# Designing a minibinder for a glutaredoxin domain-containing protein

How does a small helical protein grip a surface made mostly of loops, where charged side chains alternate with greasy ones? This site on a glutaredoxin domain-containing protein from Selaginella moellendorffii mixes arginines, acids, exposed backbone and hydrophobic patches. Covering the patches releases water favorably, but any polar group buried along the way needs a new partner.

Target sequence: MEIDLLQHCPKRCPPDGENKAVLYSTSLRGIRKTFEDCNTVRNILHSTNVELDERDVSMDSQFRQELKDLMDKPVPVPRLFIKGRYIGGAEEVVAAHESGALARMLHGLPHGNLSKDCDGCGGVRFIPCTDCSGSCKSVGADGGVVKCPECNENGLVRCPICS

Starting binder, 89 residues: GFFDNFLFPEIKFENEESMYLHMEDVANIYLRRKFYRELKEGKISKETIKEITDRMAKELVEEFKKDPEKFNEEIFMRVYRKVYKEVMQ

Predicted structure:
């Protein structure tokens, strides 16, 4: 059953990933092999209709750090985790998909929306922080300028609609 | 910050098309972030952002080709200011 299949995968759980399919990926097109691999895995996962927590390492350095911490070293994307278990990169996900194992590993996870363009972010999956308007700066308790606590180093937050 | 994630000299692009796609993506992300409110309020159009993006991508590719190891935030911002002025004026 799906527990037995996942039991053979290393236990490595992304933050808040215990009951999710979590994909670390990039949306940047210029690193062609990497983008193609991410796109392949993304398309496979979309075909399963399971809700996907996609963490774009190019848009938020915290996702890059999460992946490094999960793997104990810097690793390339894509990397898929299911229910707190490390599945693999593109080759492993393709093999699992072709064998039917991937569908079994995903069993019981909530269904996600099928292909839908997001009006809120235009497909980018991030919007500027509404608290600092993308400036990355806020006013601290003493009236001084501090780093905005609500957004990442790029002044962005995950789109609340499509994330 | 932003430029540390996207502008690093160790990138080896397969070809000029890959370079262009990278620079186009970086420019688009920068502009969408910078002009998010103006886009929502209709003060700047998506078509204008696309024009700035496309022009920036072309110039950024040429700057990167000149000296990839010196390509940096200052060069990116110089290109942005030049192209923005040309399109908006």
């Amino acid at each position: 059953m799906e527990i037995d299949l996942l039991q053979h995968c290393p236990k490595r759980c992304p933050p808040d990933g215990e009951n999710k399919a979590v994909l670390y990926s990039t949306s940047l097109r210029g690193i062609r092999k990497t983008f193609e691999d991410c796109n392949t895995v993304r398309n496979i996962l979309h075909s399963t209709n399971v809700e996907l927590d996609e963490r774009d390492v190019s848009m938020d350095s915290q996702f890059r750090q999460e992946l490094k911490d999960l793997m104990d070293k810097p690793v390339p994307v894509p990397r898929l985790f299911i229910k707190g278990r490390y599945i693999g990169g593109a080759e492993e996900v393709v093999a699992a998909h072709e064998s039917g194992a991937l569908a079994r590993m995903l069993h019981g996870l909530p269904h996600g929306n099928l292909s839908k363009d997001c009006d809120g972010c235009g497909g980018v999956r991030f919007i500027p922080c509404t608290d600092c308007s993308g400036s990355c700066k806020s006013v601290g308790a003493d009236g001084g300028v501090v780093k905005c606590p609500e957004c990442n180093e790029n002044g962005l937050v995950r789109c609340p609609i499509c994330s | 910050g932003f430029f540390d994630n996207f502008l690093f000299p160790e990138i080896k692009f397969e070809n000029e098309e890959s370079m262009y796609l990278h620079m186009e993506d970086v420019a688009n992300i920068y502009l969408r972030r910078k002009f998010y409110r103006e886009l929502k309020e209709g003060k700047i159009s998506k078509e204008t952002i696309k024009e700035i993006t496309d022009r920036m991508a072309k110039e950024l590719v040429e700057e990167f080709k000149k000296d990839p190891e010196k390509f940096n935030e200052e060069i990116f911002m110089r290109v942005y200011r030049k192209v923005y002025k040309e399109v908006m004026q």

All structures and outcomes here are computed rather than measured, with each change in binding reflecting how a structure prediction model rates that mutant's interface.

At the start, the binder's second helix supplies most of the contacts. Its Ser18, Leu21, Glu24 and Asp25 face the target stretch from Leu28 to Arg32, while Ile29, Arg33 and Tyr36 cover target Met59, Leu156, Ile127 and Pro128. From the first helix, Asn5 hydrogen-bonds to target Glu153, and Phe6 rests against target Leu28, Ser58 and Met59.

## The second helix and the target's arginines

The first mutant combines Leu7 to Gly, Ser18 to Asn, Lys40 to Leu and Lys85 to Arg. By the model it is less likely to bind, so the starting design remains the running best. Of these positions, only Ser18 has steady contacts beforehand, with target Gly30 and Arg32. Asparagine may fit poorly there, but the mutant cannot be placed reliably, and no single mutation can be blamed.

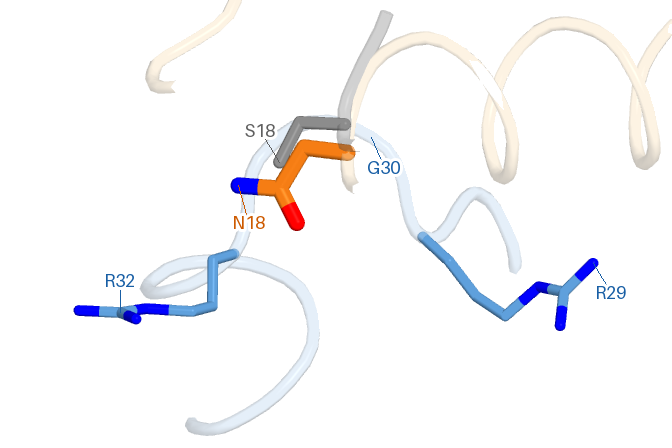
Binder Ser18 to Asn, with the old side chain in gray, the new one in orange, and target Arg29, Gly30 and Arg32 in blue. Throughout, dashed lines are the polar contacts of just the one model drawn; only those that persist from model to model count as bonds in the text.

Asn15 to Asp together with Ser18 to Ala makes binding more likely, by the model. Loop position 15, previously without a steady partner, now forms a salt bridge to target Arg32, as does binder Glu14. Ala18 only grazes the residues that serine lay against. Pairing acids with the arginine plausibly explains the gain, though neither mutation is tested alone. Both are carried forward.

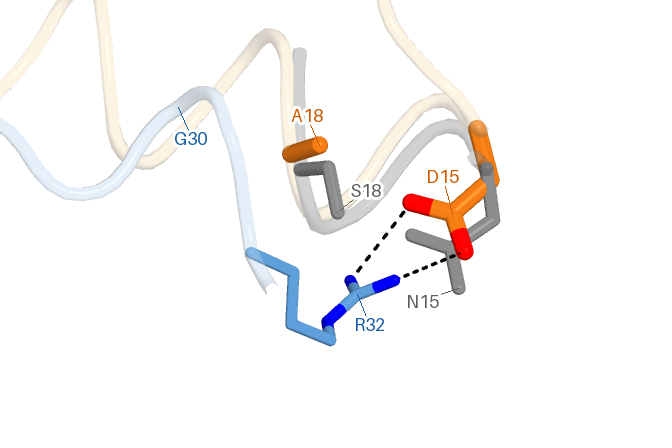
Binder Ser18 to Ala and Asn15 to Asp, beside target Gly30 and Arg32.

With Asp25 to Thr, the model finds the design far less likely to bind. The aspartate sits against target Leu28 and Arg29, forming a salt bridge with the arginine's side chain and a hydrogen bond with its backbone. Neutral, branched threonine cannot do both jobs, and no dependable pose emerges. This suggests that Asp25 is an anchor, and it stays.

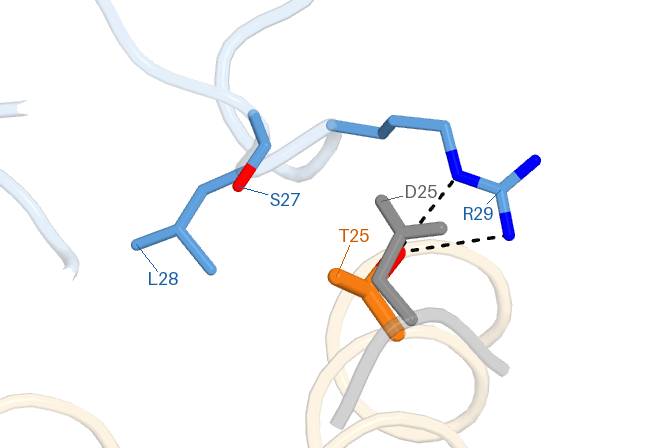
Binder Asp25 to Thr, beside target Ser27, Leu28 and Arg29.

## The first helix and the middle of the second

Phe2 to Asp with Ala18 to Ser gives a mutant predicted to be much less likely to bind, and it is dropped. Beforehand, Phe2 brushes target Glu153 and Asn154, and Ala18 brushes target Gly30 and Arg32. Afterward the placement is uncertain. Since the starting design accommodates Ser18, suspicion falls on Asp2, which Glu153 could repel.

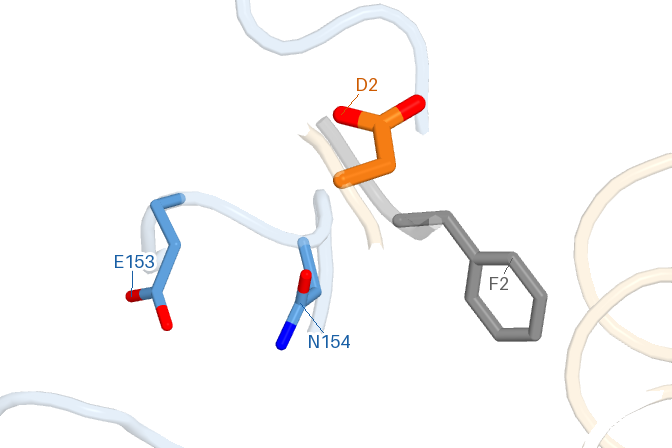
Binder Phe2 to Asp, near target Glu153 and Asn154.

Pairing Asn5 to Lys with Asp25 to Glu also leaves binding far less likely in the model, and neither is kept. No trustworthy pose shows what becomes of Asn5's hydrogen bond to target Glu153 or Asp25's hold on target Arg29. Glutamate keeps the charge but is longer, so exact reach may matter, although the lysine could equally be responsible.

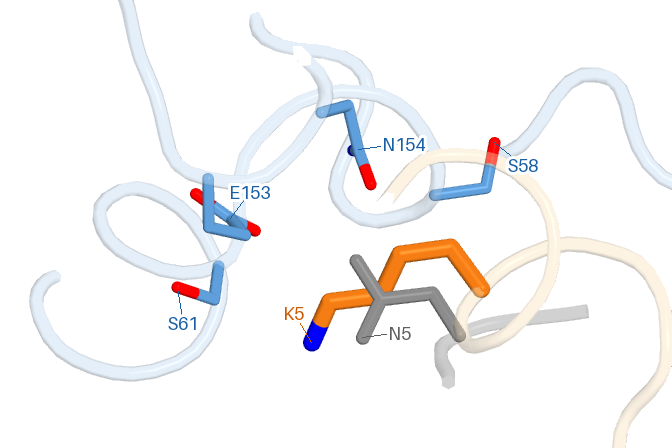
Binder Asn5 to Lys, near target Ser58, Ser61, Glu153 and Asn154.

Asn28 to Arg is about as likely to bind as the running best, by the model, and is not adopted. The asparagine just reaches target Val124, whereas the arginine approaches the like charge of target Arg29. Any repulsion appears cheap, perhaps because water screens it.

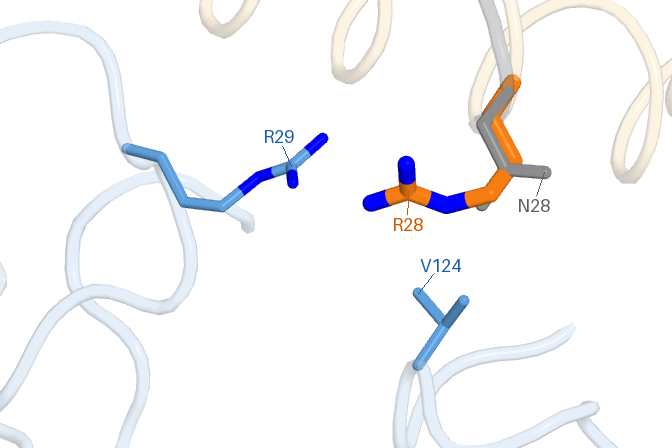
Binder Asn28 to Arg, with target Arg29 and Val124.

The next mutant carries Phe2 to Ile, Leu7 to Gly, Ala18 to Ser and Lys40 to Gln, and the model judges it more likely to bind. Where phenylalanine made glancing contact, Ile2 settles against target Asn154 and hydrogen-bonds to it through the binder backbone. Ser18 hydrogen-bonds to target Arg32, Gln40 skims target Gly120, and position 7 still has no steady partner.

Elsewhere, binder Asn5, Ile11 and His22 gain contact with target Ser58, Ile31 and Leu28 respectively, while Phe6 leaves target Ser58 and Met59. The benefit may come from this broad resettling, so no one mutation earns the credit. All four enter the running best.

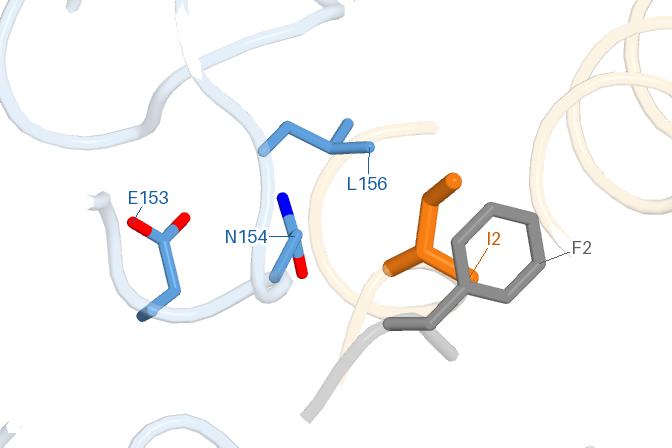
Binder Phe2 to Ile, with target Glu153, Asn154 and Leu156.

## Around target Ser58, Arg29 and Arg32

Phe6 to Pro plus Leu21 to Arg lowers the predicted likelihood of binding, and the pair is set aside. Position 6 loses its contact with target Leu28. Arg21 still lies along target Arg29 and adds a hydrogen bond to its backbone, but brings positive charge near target Arg32, which loses its bond to binder Ser18. Either repulsion or proline's distortion of the first helix could be the cause.

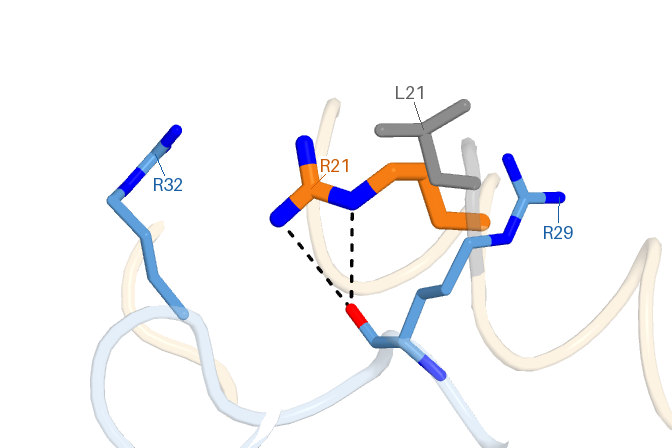
Binder Leu21 to Arg, with target Arg29 and Arg32.

Changing Asn5 to Arg and the binder's own Arg32 to Leu makes binding far less likely, by the model. Position 5 extends its contacts from target Ser58 to Asp60, Ser61, Arg64 and Asn154, while Leu32 gives up a light touch on target Cys121 and Gly122. The pose shifts, breaking hydrogen bonds from binder Ile2 to target Asn154 and from binder His22 to target Gly30. Local gains can apparently cost more elsewhere, and the running best stands.

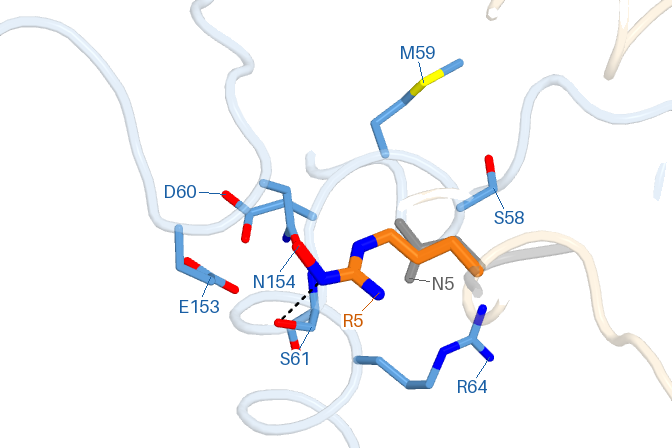
Binder Asn5 to Arg, among target residues including Ser58, Asp60, Ser61, Arg64 and Asn154.

The model rates Pro9 to Asp with Ser18 to Asp as much less likely to bind, so both are discarded. Position 9 has no steady contact either way. Asp18 replaces serine's hydrogen bond to target Arg32 with a salt bridge, yet the binder moves and His22 loses its bond to target Gly30. With binder Glu14, Asp15 and Glu17 already nearby, another acid may crowd in too much negative charge.

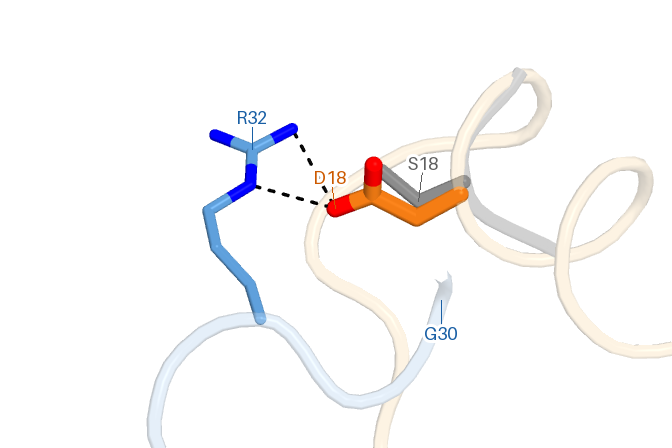
Binder Ser18 to Asp near target Gly30 and Arg32, with the old binder laid onto the new pose.

For Asn5 to His with Leu21 to Tyr, predicted binding is again far less likely, and neither is retained. Position 5 moves from target Ser58 to Ser61. Tyr21 keeps the contact with target Arg29 and adds a hydrogen bond through its own backbone, but Ile2's bond to target Asn154 disappears. Every larger residue tried at position 5 accompanies a steep decline, hinting at limited room, though none is tested alone.

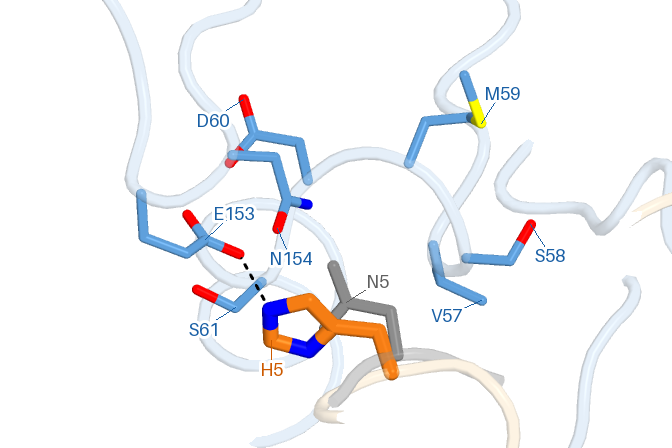
Binder Asn5 to His, with target Val57 through Ser61, Glu153 and Asn154.

## Along the second helix, from target Arg29 to Leu156

Together, Ile11 to Leu, Leu21 to Asp, Asp25 to Trp and Arg33 to Phe yield a design far less likely to bind, by the model, and it is rejected. Phe33 spreads over target Met59, Val124, Phe126, Pro128 and Leu156, but position 11 lets go of target Ile31. Asp21 and Trp25 still touch target Arg29, yet its salt bridges to binder positions 24 and 25 vanish. Added hydrophobic contact seemingly cannot repay those losses.

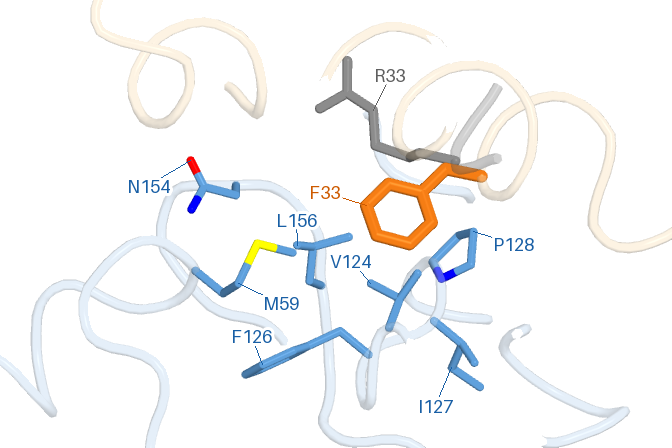
Binder Arg33 to Phe, among target residues including Met59, Val124, Phe126, Pro128 and Leu156.

A mutant with Glu14 to Asp, Glu17 to Ala, Asp25 to His and Arg33 to Ala is computed to be much less likely to bind, and goes no further. It alters acids that pair with target Arg32 and Arg29, and trims the side chain covering target Pro128 and Leu156. With no reliable structure, weakened charge pairing is only a reasonable guess.

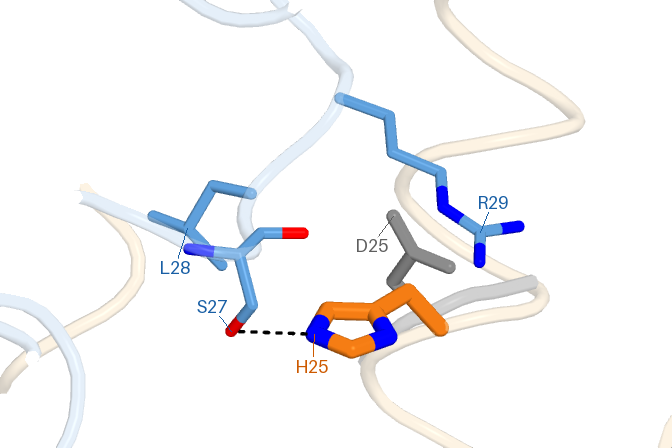
Binder Asp25 to His, beside target Ser27, Leu28 and Arg29.

Arg33 to Ile, on its own, is more likely to bind according to the model, and joins the running best. Arginine lies against target Pro128 and Leu156 and hydrogen-bonds to the backbone of target Asn154. Isoleucine keeps only the Leu156 contact, so the contacts alone do not explain the gain. A compact hydrophobic group may simply be cheaper to bury beside leucine than a flexible, charged one.

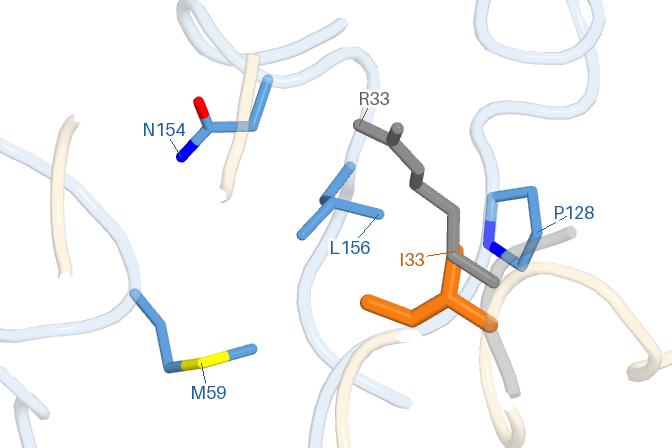
Binder Arg33 to Ile, with target Met59, Pro128, Asn154 and Leu156.

## The binder's loop and the patch at target Val124

Glu10 to Asn leaves the modelled likelihood of binding essentially unchanged and is not carried forward. Neither side chain steadily touches the target, which probably explains the indifference.

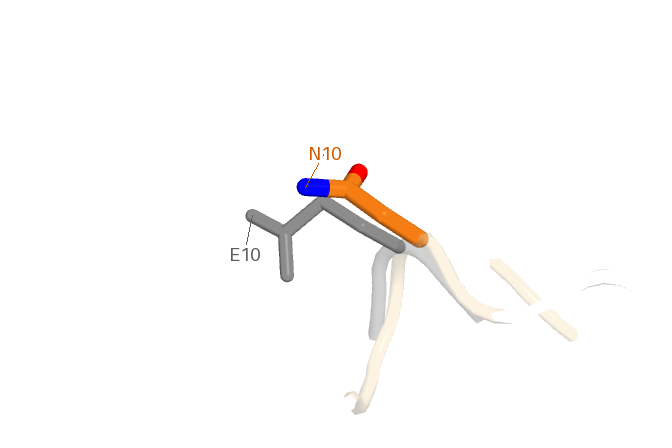
Binder Glu10 to Asn, with no target residue close enough to be drawn.

Asn28 to Arg returns, now in the Ile33 design, and the model finds binding about equally likely. Again a faint contact with target Val124 gives way to proximity to target Arg29, and this time binder Ile29 also slips off Val124. Asn28 stays.

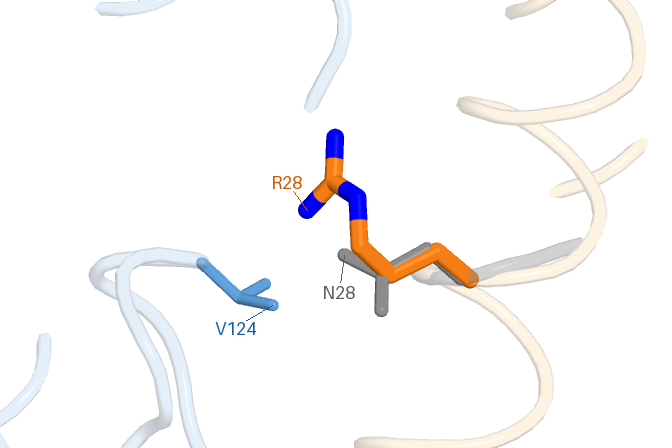
Binder Asn28 to Arg, near target Val124.

Combining Asn28 to Arg with Glu74 to Lys likewise makes predicted binding neither more nor less likely, and the running best holds. Arg28 again nears target Arg29, while position 74, in the fourth helix, has no steady target contact with either charge.

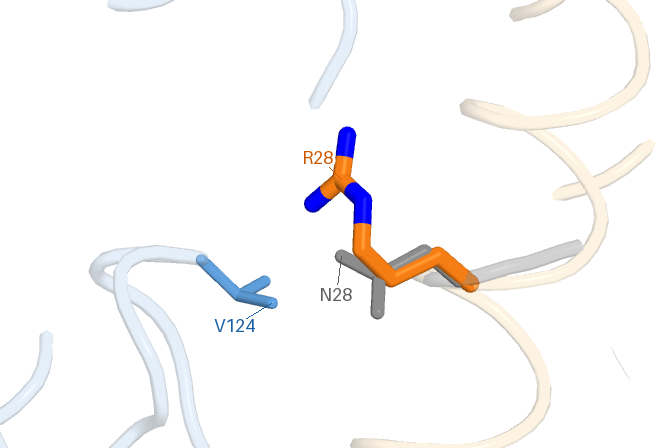
Binder Asn28 to Arg in the double mutant, near target Val124.

Gly1 to Leu, Ile11 to Asn, Glu17 to Val and Ile29 to Thr together make binding far less likely, by the model, and are not kept. Position 1 still only skims target Asn154. Asn11 loses target Ile31, Val17 cannot form the salt bridge to target Arg32, and Thr29 keeps target Met59 but loses Val124. Binder His22 also leaves target Leu28. These losses probably add up.

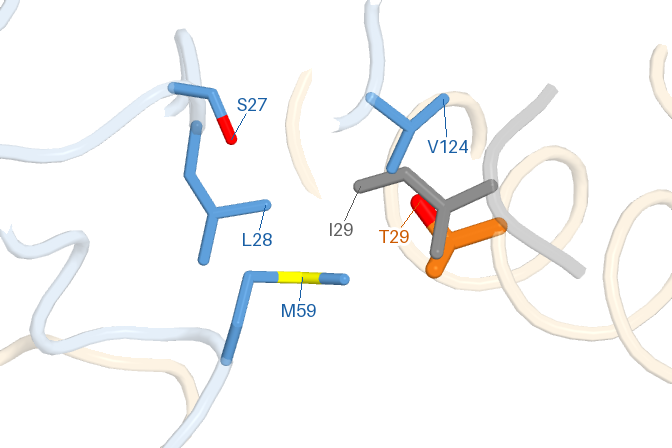
Binder Ile29 to Thr, with target Ser27, Leu28, Met59 and Val124.

## The whole interface

The overall best is the design produced by Arg33 to Ile, which also carries Phe2 to Ile, Leu7 to Gly, Asn15 to Asp and Lys40 to Gln. By the model it is far more likely to bind than the start, and its interface is confidently predicted.

Final sequence: GIFDNFGFPEIKFEDEESMYLHMEDVANIYLRIKFYRELQEGKISKETIKEITDRMAKELVEEFKKDPEKFNEEIFMRVYRKVYKEVMQ

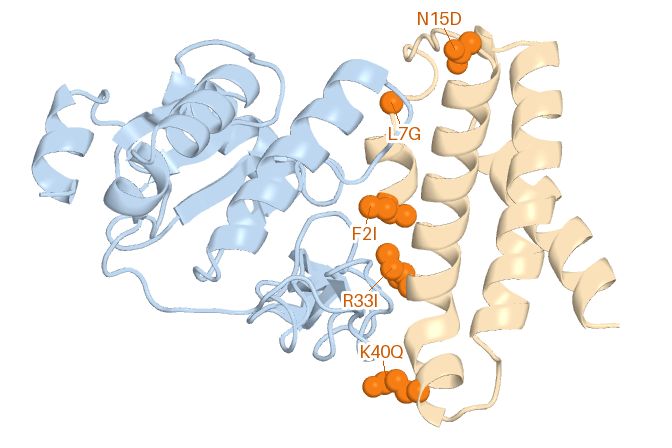
The final complex, with the target in pale blue, the binder in pale orange, and side chains that differ from the start as orange spheres.

The predictions favor well-placed acids around the target's arginines. Binder Glu24 and Asp25 pair with target Arg29, with Asp25 also holding its backbone, while binder Glu14, Asp15, Glu17 and a neutral Ser18 surround target Arg32. They also favor hydrophobic cover: binder Ile2 on target Met59 and Asn154, Ile11 on target Ile31, Leu21 along target Arg29, Ile29 on target Met59 and Val124, Ile33 on target Leu156, and Tyr36 on target Ile127 and Pro128. A small polar Asn5 suits the space beside target Ser58.

Binder positions 10, 28 and 74 tolerate the mutations tried. The clearest thing to avoid is replacing Asp25. Less certainly, since the evidence comes from combined mutations, the predictions disfavor acids at binder positions 2 and 18, larger residues at 5, and polar replacements for Ile11 and Ile29.